The target is the TRAP-T-associated universal stress protein TeaD from Methanomicrobiales.

Target sequence: MYEKILLATDGSENARRAAGEAVRLAKQLSSQVILVYIFSNPPSQSRMAKANFDVHSILEEDAKIAIKDTIDLFEAEALPYTLKVGIGDPAAEITDIAGKENADLVVIGSRGLGAIKGAVIGSVSQKVASRVTCPIMIVK

Starting nanobody, numbered sequentially along the chain: EVQLVESGGGLVQPGRSLTLSCAASGFILSTGAAGWYRQAPGKQRELVAAIFFSSIYYADSVKGRFTISRDNAKNSIYLQMNSLRPEDTALYYCAAQRFSEPPRYWGQGTQVTVSS

Backbone model:
């Protein structure tokens, strides 16, 4: 039974469809959901200085803006979730968080922002699928 | 359990140098943001220097005199303090934060006193 679902999202349209499936599953299974958003780059040095070096707060604020539609879906359904943020290679960070959180299922879109034309599964989704040790749902 | 342990403080004459060390356990410093803060008597704690990925920040008051570095093999950060002045006298704290989690961790501090 999937008690802890990790939903990885980049805020794209495909990621929003994946969020919809994660919401549907979590409602039926009474699952906890971990929302994961990975930044490619750290905040600027000036932003870090203004925030007195509280980098996590900057990342959390930016993530909430980037995936507001997804957060709204969970809140509209009164579903509990935990937001996790990271910086770096999305596939590596998603895999690491899934392990540390003992995720029972990873839900991810088939493609993200900037994906090439066609029905090909994107490189992040492929890498996560090859690396996680729990079941994965790739949503088209 | 996260622990940050500072060392290297002491009493020195103006113009001299000290190196502060901060060893971390339960926290991999390269996976987060880490830095040095100081608090002089009667003043608020202020950021001195920070390291985050390959980016380094220095407060204007120490720029050119202090150097922060990180040794990933020893899971430690350092603050090389050159040309010390009496106004650098403070309790120096090591701090660290994971990118993915809100808690910021602090050491107990090491005293630096610059006096004739």
């Amino acid at each position: 039974m999937y008690e802890k679902i990790l939903l990885a999202t980049d805020g794209s349209e495909n990621a929003r469809r994946a969020a919809g499936e994660a919401v549907r599953l979590a409602k039926q299974l009474s699952s906890q959901v971990i929302l994961v958003y990975i930044f490619s780059n750290p905040p600027s040095q000036s932003r870090m200085a203004k925030a007195n070096f509280d980098v996590h707060s900057i990342l959390e604020e930016d993530a909430k803006i980037a995936i507001k539609d997804t957060i709204d879906l969970f809140e509209a359904e009164a579903l509990p979730y935990t937001l996790k943020v990271g910086i770096g290679d999305p596939a590596a960070e998603i895999t690491d968080i899934a392990g540390k959180e003992n995720a029972d299922l990873v839900v991810i879109g088939s493609r993200g922002l900037g994906a090439i034309k066609g029905a090909v599964i994107g490189s992040v989704s492929q890498k996560v699928a090859s690396r996680v040790t729990c079941p994965i749902m790739i949503v088209k | 359990e996260v622990q940050l342990v500072e060392s290297g403080g002491g009493l020195v004459q103006p113009g001299r140098s000290l190196t502060l060390s901060c060893a971390a356990s339960g926290f991999i410093l390269s996976t987060g943001a880490a830095g040095w803060y100081r608090q002089a008597p009667g003043k608020q704690r202020e950021l001195v220097a920070a390291i985050f990925f390959s980016s380094i920040y220095y407060a204007d008051s120490v720029k050119g005199r202090f150097t922060i570095s990180r040794d990933n093999a020893k899971n430690s950060i350092y603050l090389q303090m050159n040309s010390l002045r009496p106004e650098d006298t403070a309790l120096y704290y090591c701090a660290a934060q994971r990118f993915s989690e809100p808690p910021r961790y602090w050491g107990q501090g090491t005293q630096v006193t610059v006096s004739s």

All structures and binding outcomes described here are computed predictions, and none has been measured.

With p.Gln97Tyr, the nanobody is expected to bind less tightly than the starting design, which remains the baseline. Gln97, in CDR3, lies against target Asp54 and hydrogen-bonds both to it and to the backbone of target Val55. The tyrosine variant has no reliable bound pose, but a bulky ring is presumably a poor substitute for a slender amide that can both donate and accept hydrogen bonds.

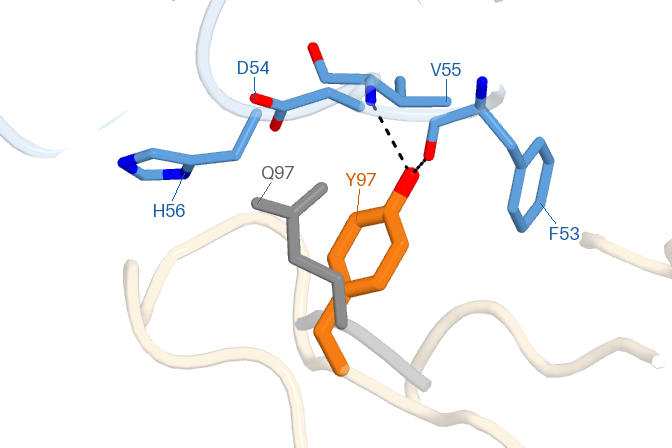
The p.Gln97Tyr site, with the old side chain in gray, the new one in orange and target Phe53, Asp54, Val55 and His56 in blue. Dashes in these pictures mark polar contacts in a single prediction; only those that persist from model to model count as bonds in the text.

The predicted affinity of the p.Phe52Arg/p.Phe99Arg variant sinks far below the baseline. Phe52 in CDR2 rests on target Pro42, Pro43, Met48 and Val55, and Phe99 in CDR3 on target Ile87. The variant cannot be placed with confidence. These nonpolar surfaces probably offer little compensation for burying a charge, although the cost of each arginine is unknown.

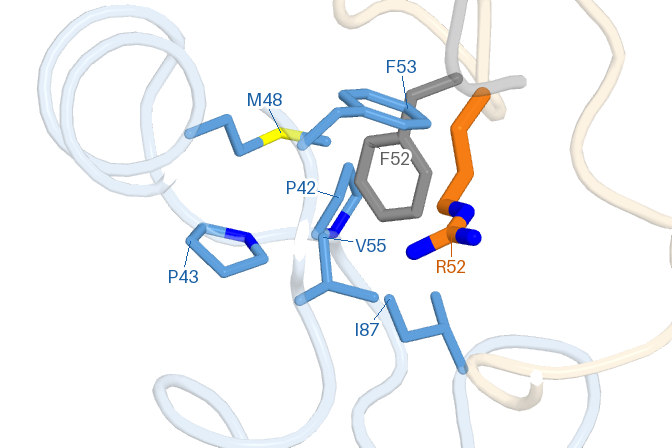
Mutation p.Phe52Arg among target Pro42, Pro43, Met48 and Val55.

For p.Gln97His, the modelled binding outlook is negative. Histidine retains hydrogen-bonding groups, yet no dependable complex emerges. Its rigid ring may be unable to present them to target Asp54 and Val55 as glutamine does.

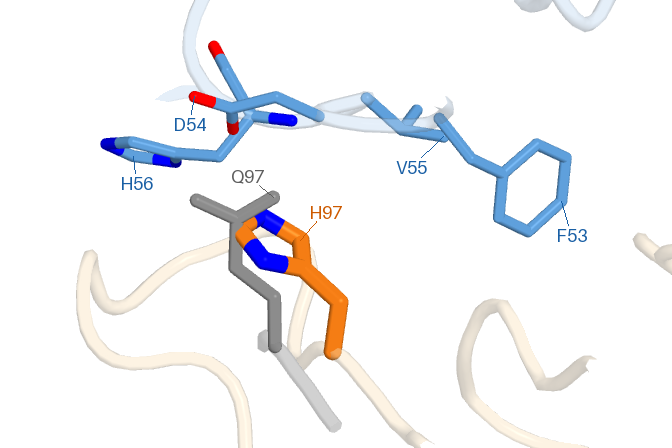
Mutation p.Gln97His beside target Asp54, Val55 and His56.

In silico, p.Ile56Glu/p.Tyr57His should leave affinity about the same. CDR2 residue 56 hydrogen-bonds to target Gln45 through its backbone, which may explain why even a charged replacement is tolerated. His57 keeps the tyrosine's contact with target Ala49 and also reaches target Phe53, without evident benefit. The baseline stands.

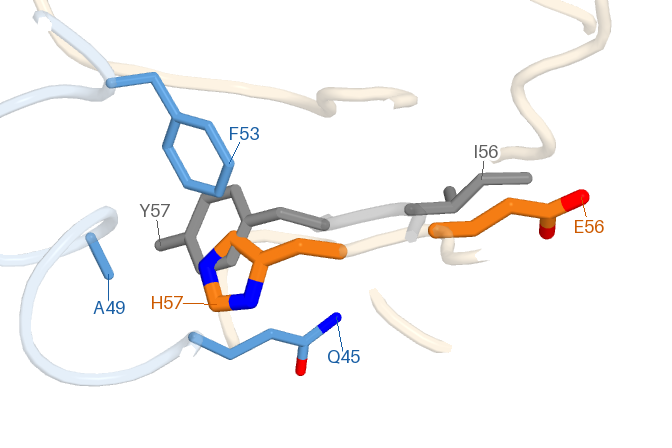
Mutations p.Ile56Glu/p.Tyr57His with target Gln45, Ala49 and Phe53.

The prediction for p.Ile56Leu/p.Tyr57Phe reads as no real difference, and neither mutation is kept. The backbone bond to target Gln45 persists, while Phe57 lies against target Ala49 and Phe53. The tyrosine hydroxyl thus appears dispensable.

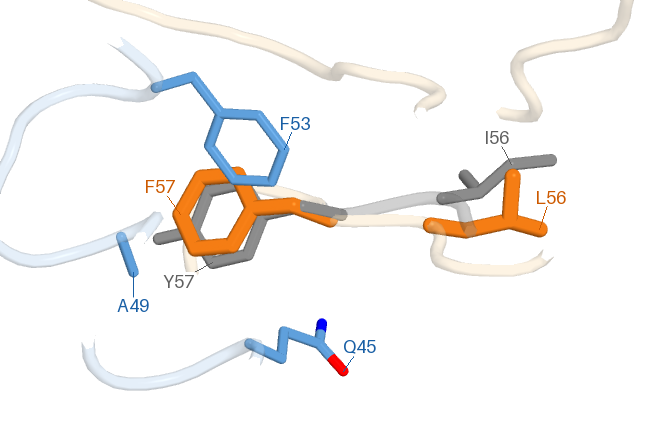
Mutations p.Ile56Leu/p.Tyr57Phe with target Gln45, Ala49 and Phe53.

With p.Ser55Ile, the binder is expected to bind far more tightly, and this variant becomes the baseline. Serine at this CDR2 position has no lasting contact, whereas isoleucine nestles against target Pro42, Gln45 and Met48, where a loop meets a helix. Burial of nonpolar surface is the likely source of the gain. Contacts also appear elsewhere: binder Ala33 meets target Val55, binder Leu47 meets target Asn52, and the backbone of binder Phe99 hydrogen-bonds to target His56.

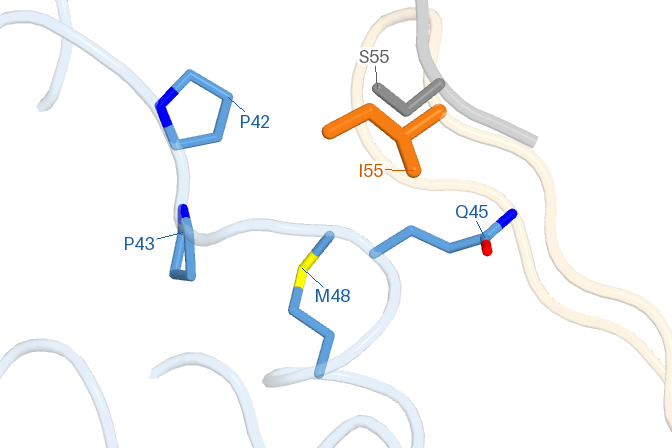
Mutation p.Ser55Ile facing target Pro42, Pro43, Gln45 and Met48.

The computed affinity of the p.Ala33Leu/p.Ala50Tyr variant falls far below the new baseline. Ala33 in CDR1 touches target Val55, and Ala50 in CDR2 touches target Phe53. Where a methyl group already reaches the target, a larger side chain may simply not fit. The variant yields no trustworthy pose, and either mutation or both could be responsible.

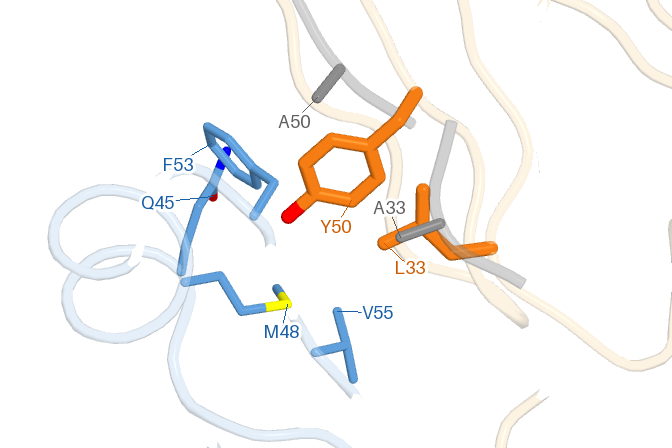
Mutations p.Ala33Leu/p.Ala50Tyr near target Gln45, Met48, Phe53 and Val55.

For p.Ile51Leu, the predicted binding outlook is neutral, and the baseline is retained. Either isomer at this CDR2 position only grazes target Phe53, so moving the side chain's branch point seems to matter little.

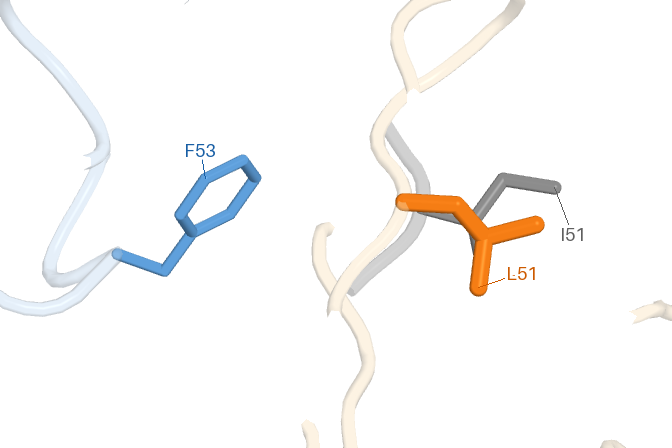
Mutation p.Ile51Leu and target Phe53.

In silico, p.Arg104Tyr should lower affinity sharply. In the baseline, Arg104 of CDR3 hydrogen-bonds to the backbone of target Asn52 and Phe53 and lies along target Asp54. Tyrosine preserves only the bond to Phe53. The contact of binder Tyr57 with target Gln45 disappears too, as does a salt bridge between binder Glu101 and target Lys84. Arginine's multiple donors and positive charge plausibly suit a loop that presents backbone carbonyls beside an aspartate.

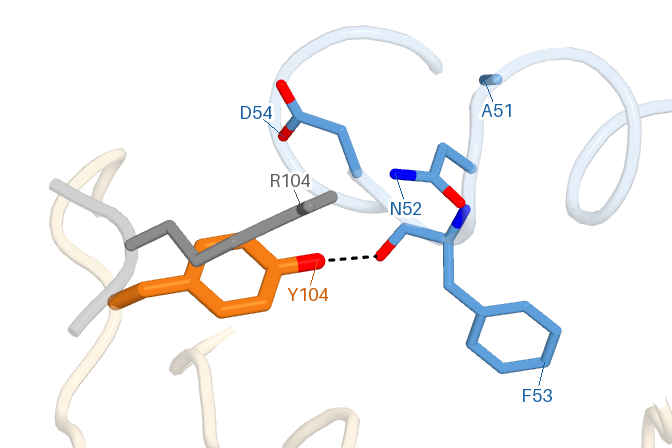
Mutation p.Arg104Tyr alongside target Ala51, Asn52, Phe53 and Asp54.

The calculation for p.Ile55Leu/p.Arg98Gln points to a loss in affinity. Leu55 still touches target Met48 but gives up target Pro42 and Gln45, while CDR3 residue 98 hardly reaches target His56 before or after. The contacts suggest that shape matters at position 55 as well as hydrophobicity, though the two mutations are not tested apart.

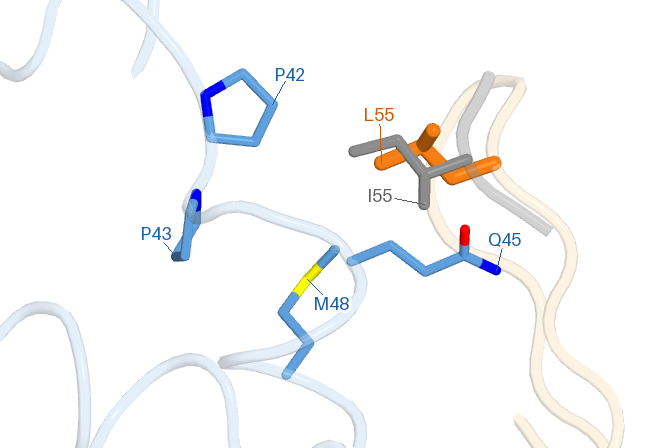
Mutation p.Ile55Leu facing target Pro42, Gln45 and Met48.

With p.Ile55Ser/p.Pro102Ala, the binder is expected to bind less tightly. Serine reduces the isoleucine's packing to a faint contact with target Met48, and alanine in CDR3 loses most of the proline's contact with target His56. The salt bridge from binder Glu101 to target Lys84 is also lost. The earlier comparison of serine and isoleucine alone makes position 55 a likely contributor.

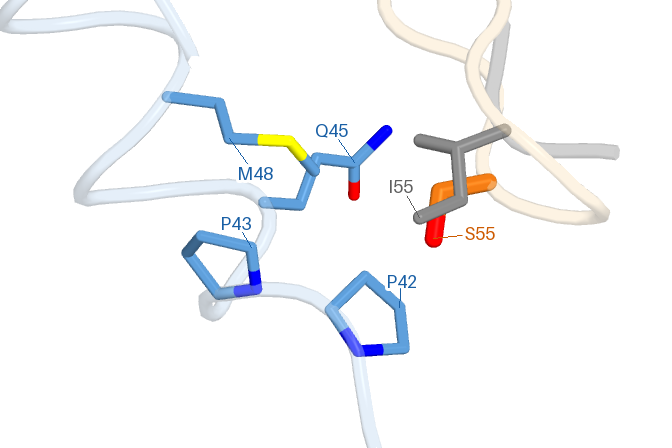
Mutation p.Ile55Ser facing target Pro42, Gln45 and Met48.

The predicted affinity of the p.Phe99Pro/p.Ser100Asp variant rises above the baseline, and both CDR3 mutations are carried forward. Pro99 keeps the backbone bond to target His56 and the contact with target Ile87, but not the phenylalanine's contacts with target Leu59 and Gly86. Asp100 replaces a scarcely engaged serine and sits near the like charge of target Asp96. Binder Gln97 gains packing against target Asp54, while binder Glu101 loses its salt bridge. These contacts do not readily explain the gain; one possibility is that proline stiffens the loop in a suitable shape.

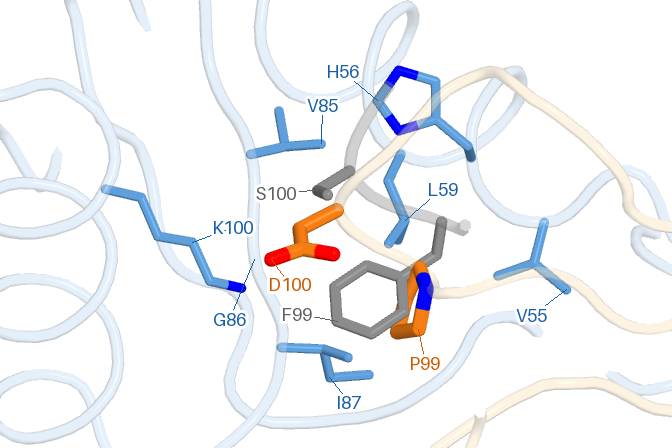
Mutations p.Phe99Pro/p.Ser100Asp near target His56, Leu59, Gly86 and Ile87.

For p.Phe52Val/p.Arg104Leu, the computed binding outlook is strongly negative. In the baseline, Phe52 spans target Pro42, Met48, Val55 and Ile87, and Arg104 engages target Asn52 and Asp54. Valine lacks the ring's reach and leucine lacks arginine's donors, so both sites may suffer, but the variant's pose is too uncertain to show this.

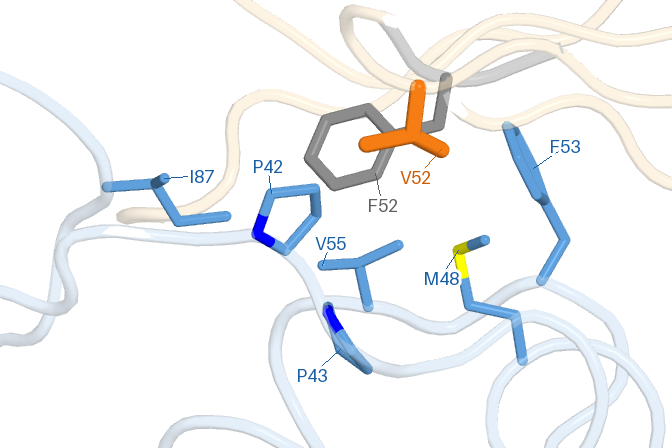
Mutation p.Phe52Val among target Pro42, Met48, Val55 and Ile87.

In silico, p.Ala33Glu/p.Arg98Asn should greatly reduce affinity, and no convincing pose is found. In the current baseline, Ala33 only brushes target Phe53 and Val55, and Arg98 is similarly marginal at target His56. Such light contacts offer little to lose, so the penalty may instead come from forcing a larger, charged group against nonpolar residues. A contribution from Asn98 cannot be excluded.

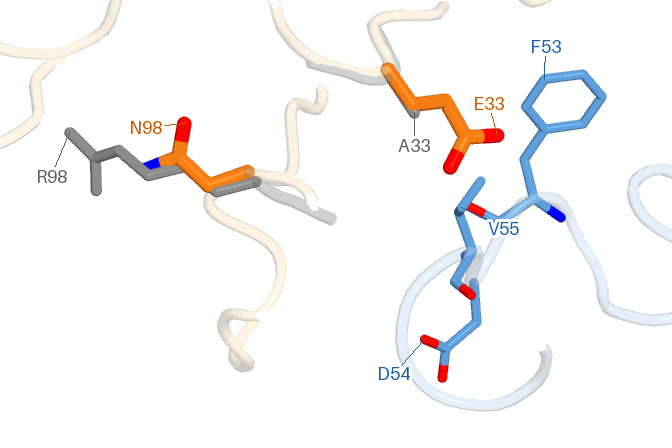
The p.Ala33Glu/p.Arg98Asn variant laid onto the earlier design's pose, with target Phe53, Asp54 and Val55.

The prediction for p.Ala33Val reads as a loss in affinity. Valine packs more fully against target Phe53 and Val55, but binder Ile56 loses its backbone bond to target Gln45, and binder Gln97 its packing on target Asp54. The extra bulk appears to act as a wedge, improving a local contact at the expense of the wider fit.

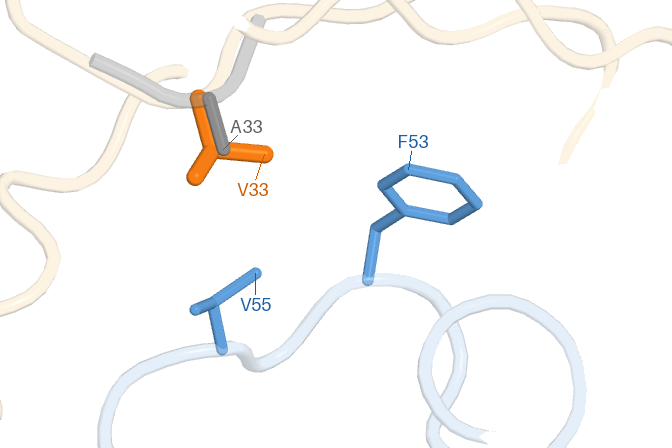
Mutation p.Ala33Val beside target Phe53 and Val55.

With p.Pro99Ser/p.Arg104Ile, the binder is expected to bind far less tightly. Ser99 retains the backbone bond to target His56 but no longer covers target Ile87. Ile104 still touches target Asp54, yet its side chain cannot hydrogen-bond to the backbone of target Asn52. A new contact between binder Phe52 and target Phe53 does not compensate. The result agrees with the other replacements of Arg104, although the serine may share the cost.

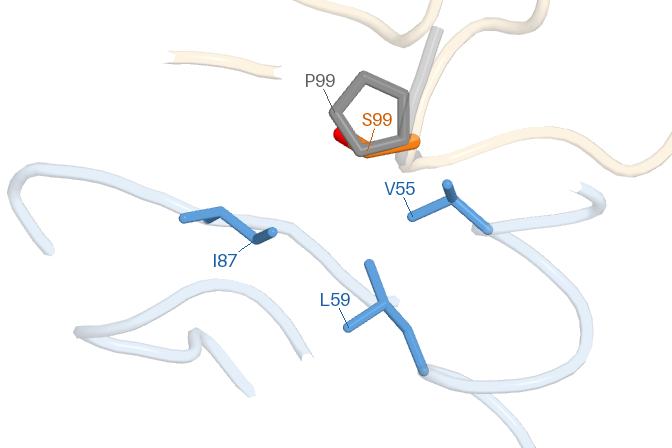
Mutation p.Pro99Ser near target Val55, Leu59 and Ile87.

The modelled affinity of the p.Tyr57Pro/p.Pro102Ile variant drops far below the baseline. Tyr57 covers target Gln45, Ala49 and Phe53, of which proline reaches only Phe53, while Ile102 maintains the contact with target His56. Binder Ala33 and Phe52 gain packing against target Phe53, and binder Leu47 parts from target Asn52. Since histidine and phenylalanine are tolerated at position 57, the loss of a flat ring or a distortion of the CDR2 backbone is a plausible cause, though neither mutation is isolated.

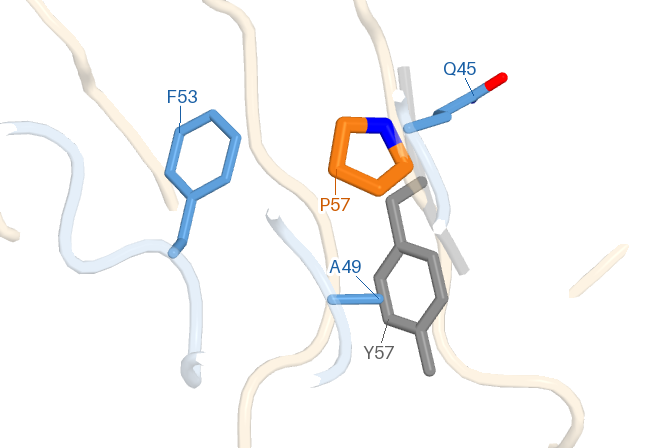
Mutation p.Tyr57Pro with target Gln45, Ala49 and Phe53.

For p.Asp100Ser/p.Pro102Ala, the predicted binding outlook is positive, and both mutations are kept. Restoring Ser100 removes the negative charge near target Asp96 and leaves only glancing contacts with target His56, Val85 and Gly86. Ala102 gives up most of the proline's packing on target His56. Relief of repulsion is a reasonable explanation, but the alanine's own effect remains unresolved.

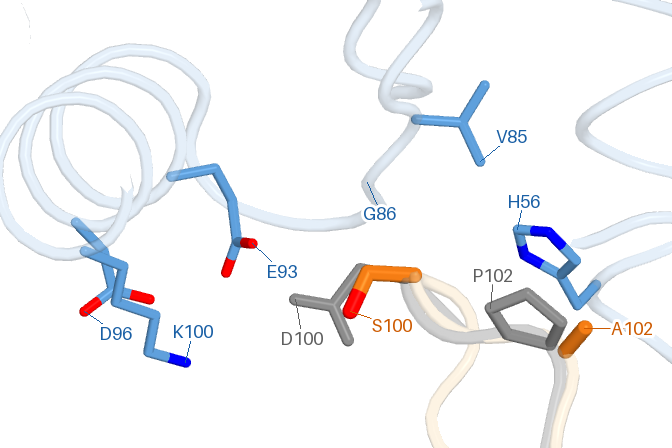
Mutations p.Asp100Ser/p.Pro102Ala near target His56, Val85, Gly86 and Asp96.

This variant ranks highest in the series. It differs from the starting nanobody by p.Ser55Ile/p.Phe99Pro/p.Pro102Ala and is predicted to bind far more tightly, with a confidently modelled interface.

Final sequence: EVQLVESGGGLVQPGRSLTLSCAASGFILSTGAAGWYRQAPGKQRELVAAIFFSIIYYADSVKGRFTISRDNAKNSIYLQMNSLRPEDTALYYCAAQRPSEAPRYWGQGTQVTVSS

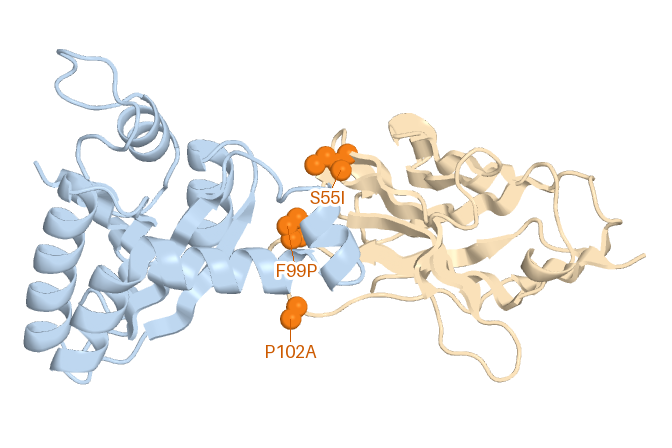
The whole final complex, with the target in pale blue, the binder in pale orange and the side chains that differ from the start as orange spheres.

The predictions favor a binder that covers the nonpolar surface of TeaD with closely fitted CDR2 side chains. Binder position 55 does best with isoleucine, which reaches target Pro42, Gln45 and Met48 and gives the only gain traceable to a single mutation. Binder Phe52 supplies a broad aromatic face to target Pro42, Met48, Val55 and Ile87, with binder Phe53 alongside. An aromatic ring suits binder position 57, whereas position 56 bonds through its backbone and accepts varied side chains. Small residues are favored at binder positions 33 and 50, opposite target Val55 and Phe53, with the more direct evidence at 33.

Along target Asn52 to His56, the predictions favor precise hydrogen bonding from CDR3: glutamine at 97, arginine at 104 and a backbone bond from position 99, where proline fits and also contacts target Ile87. They disfavor rings in place of binder Gln97, loss of binder Arg104, added bulk at binder position 33 and charges against the nonpolar patch. More tentatively, they also disfavor an acidic side chain near target Asp96.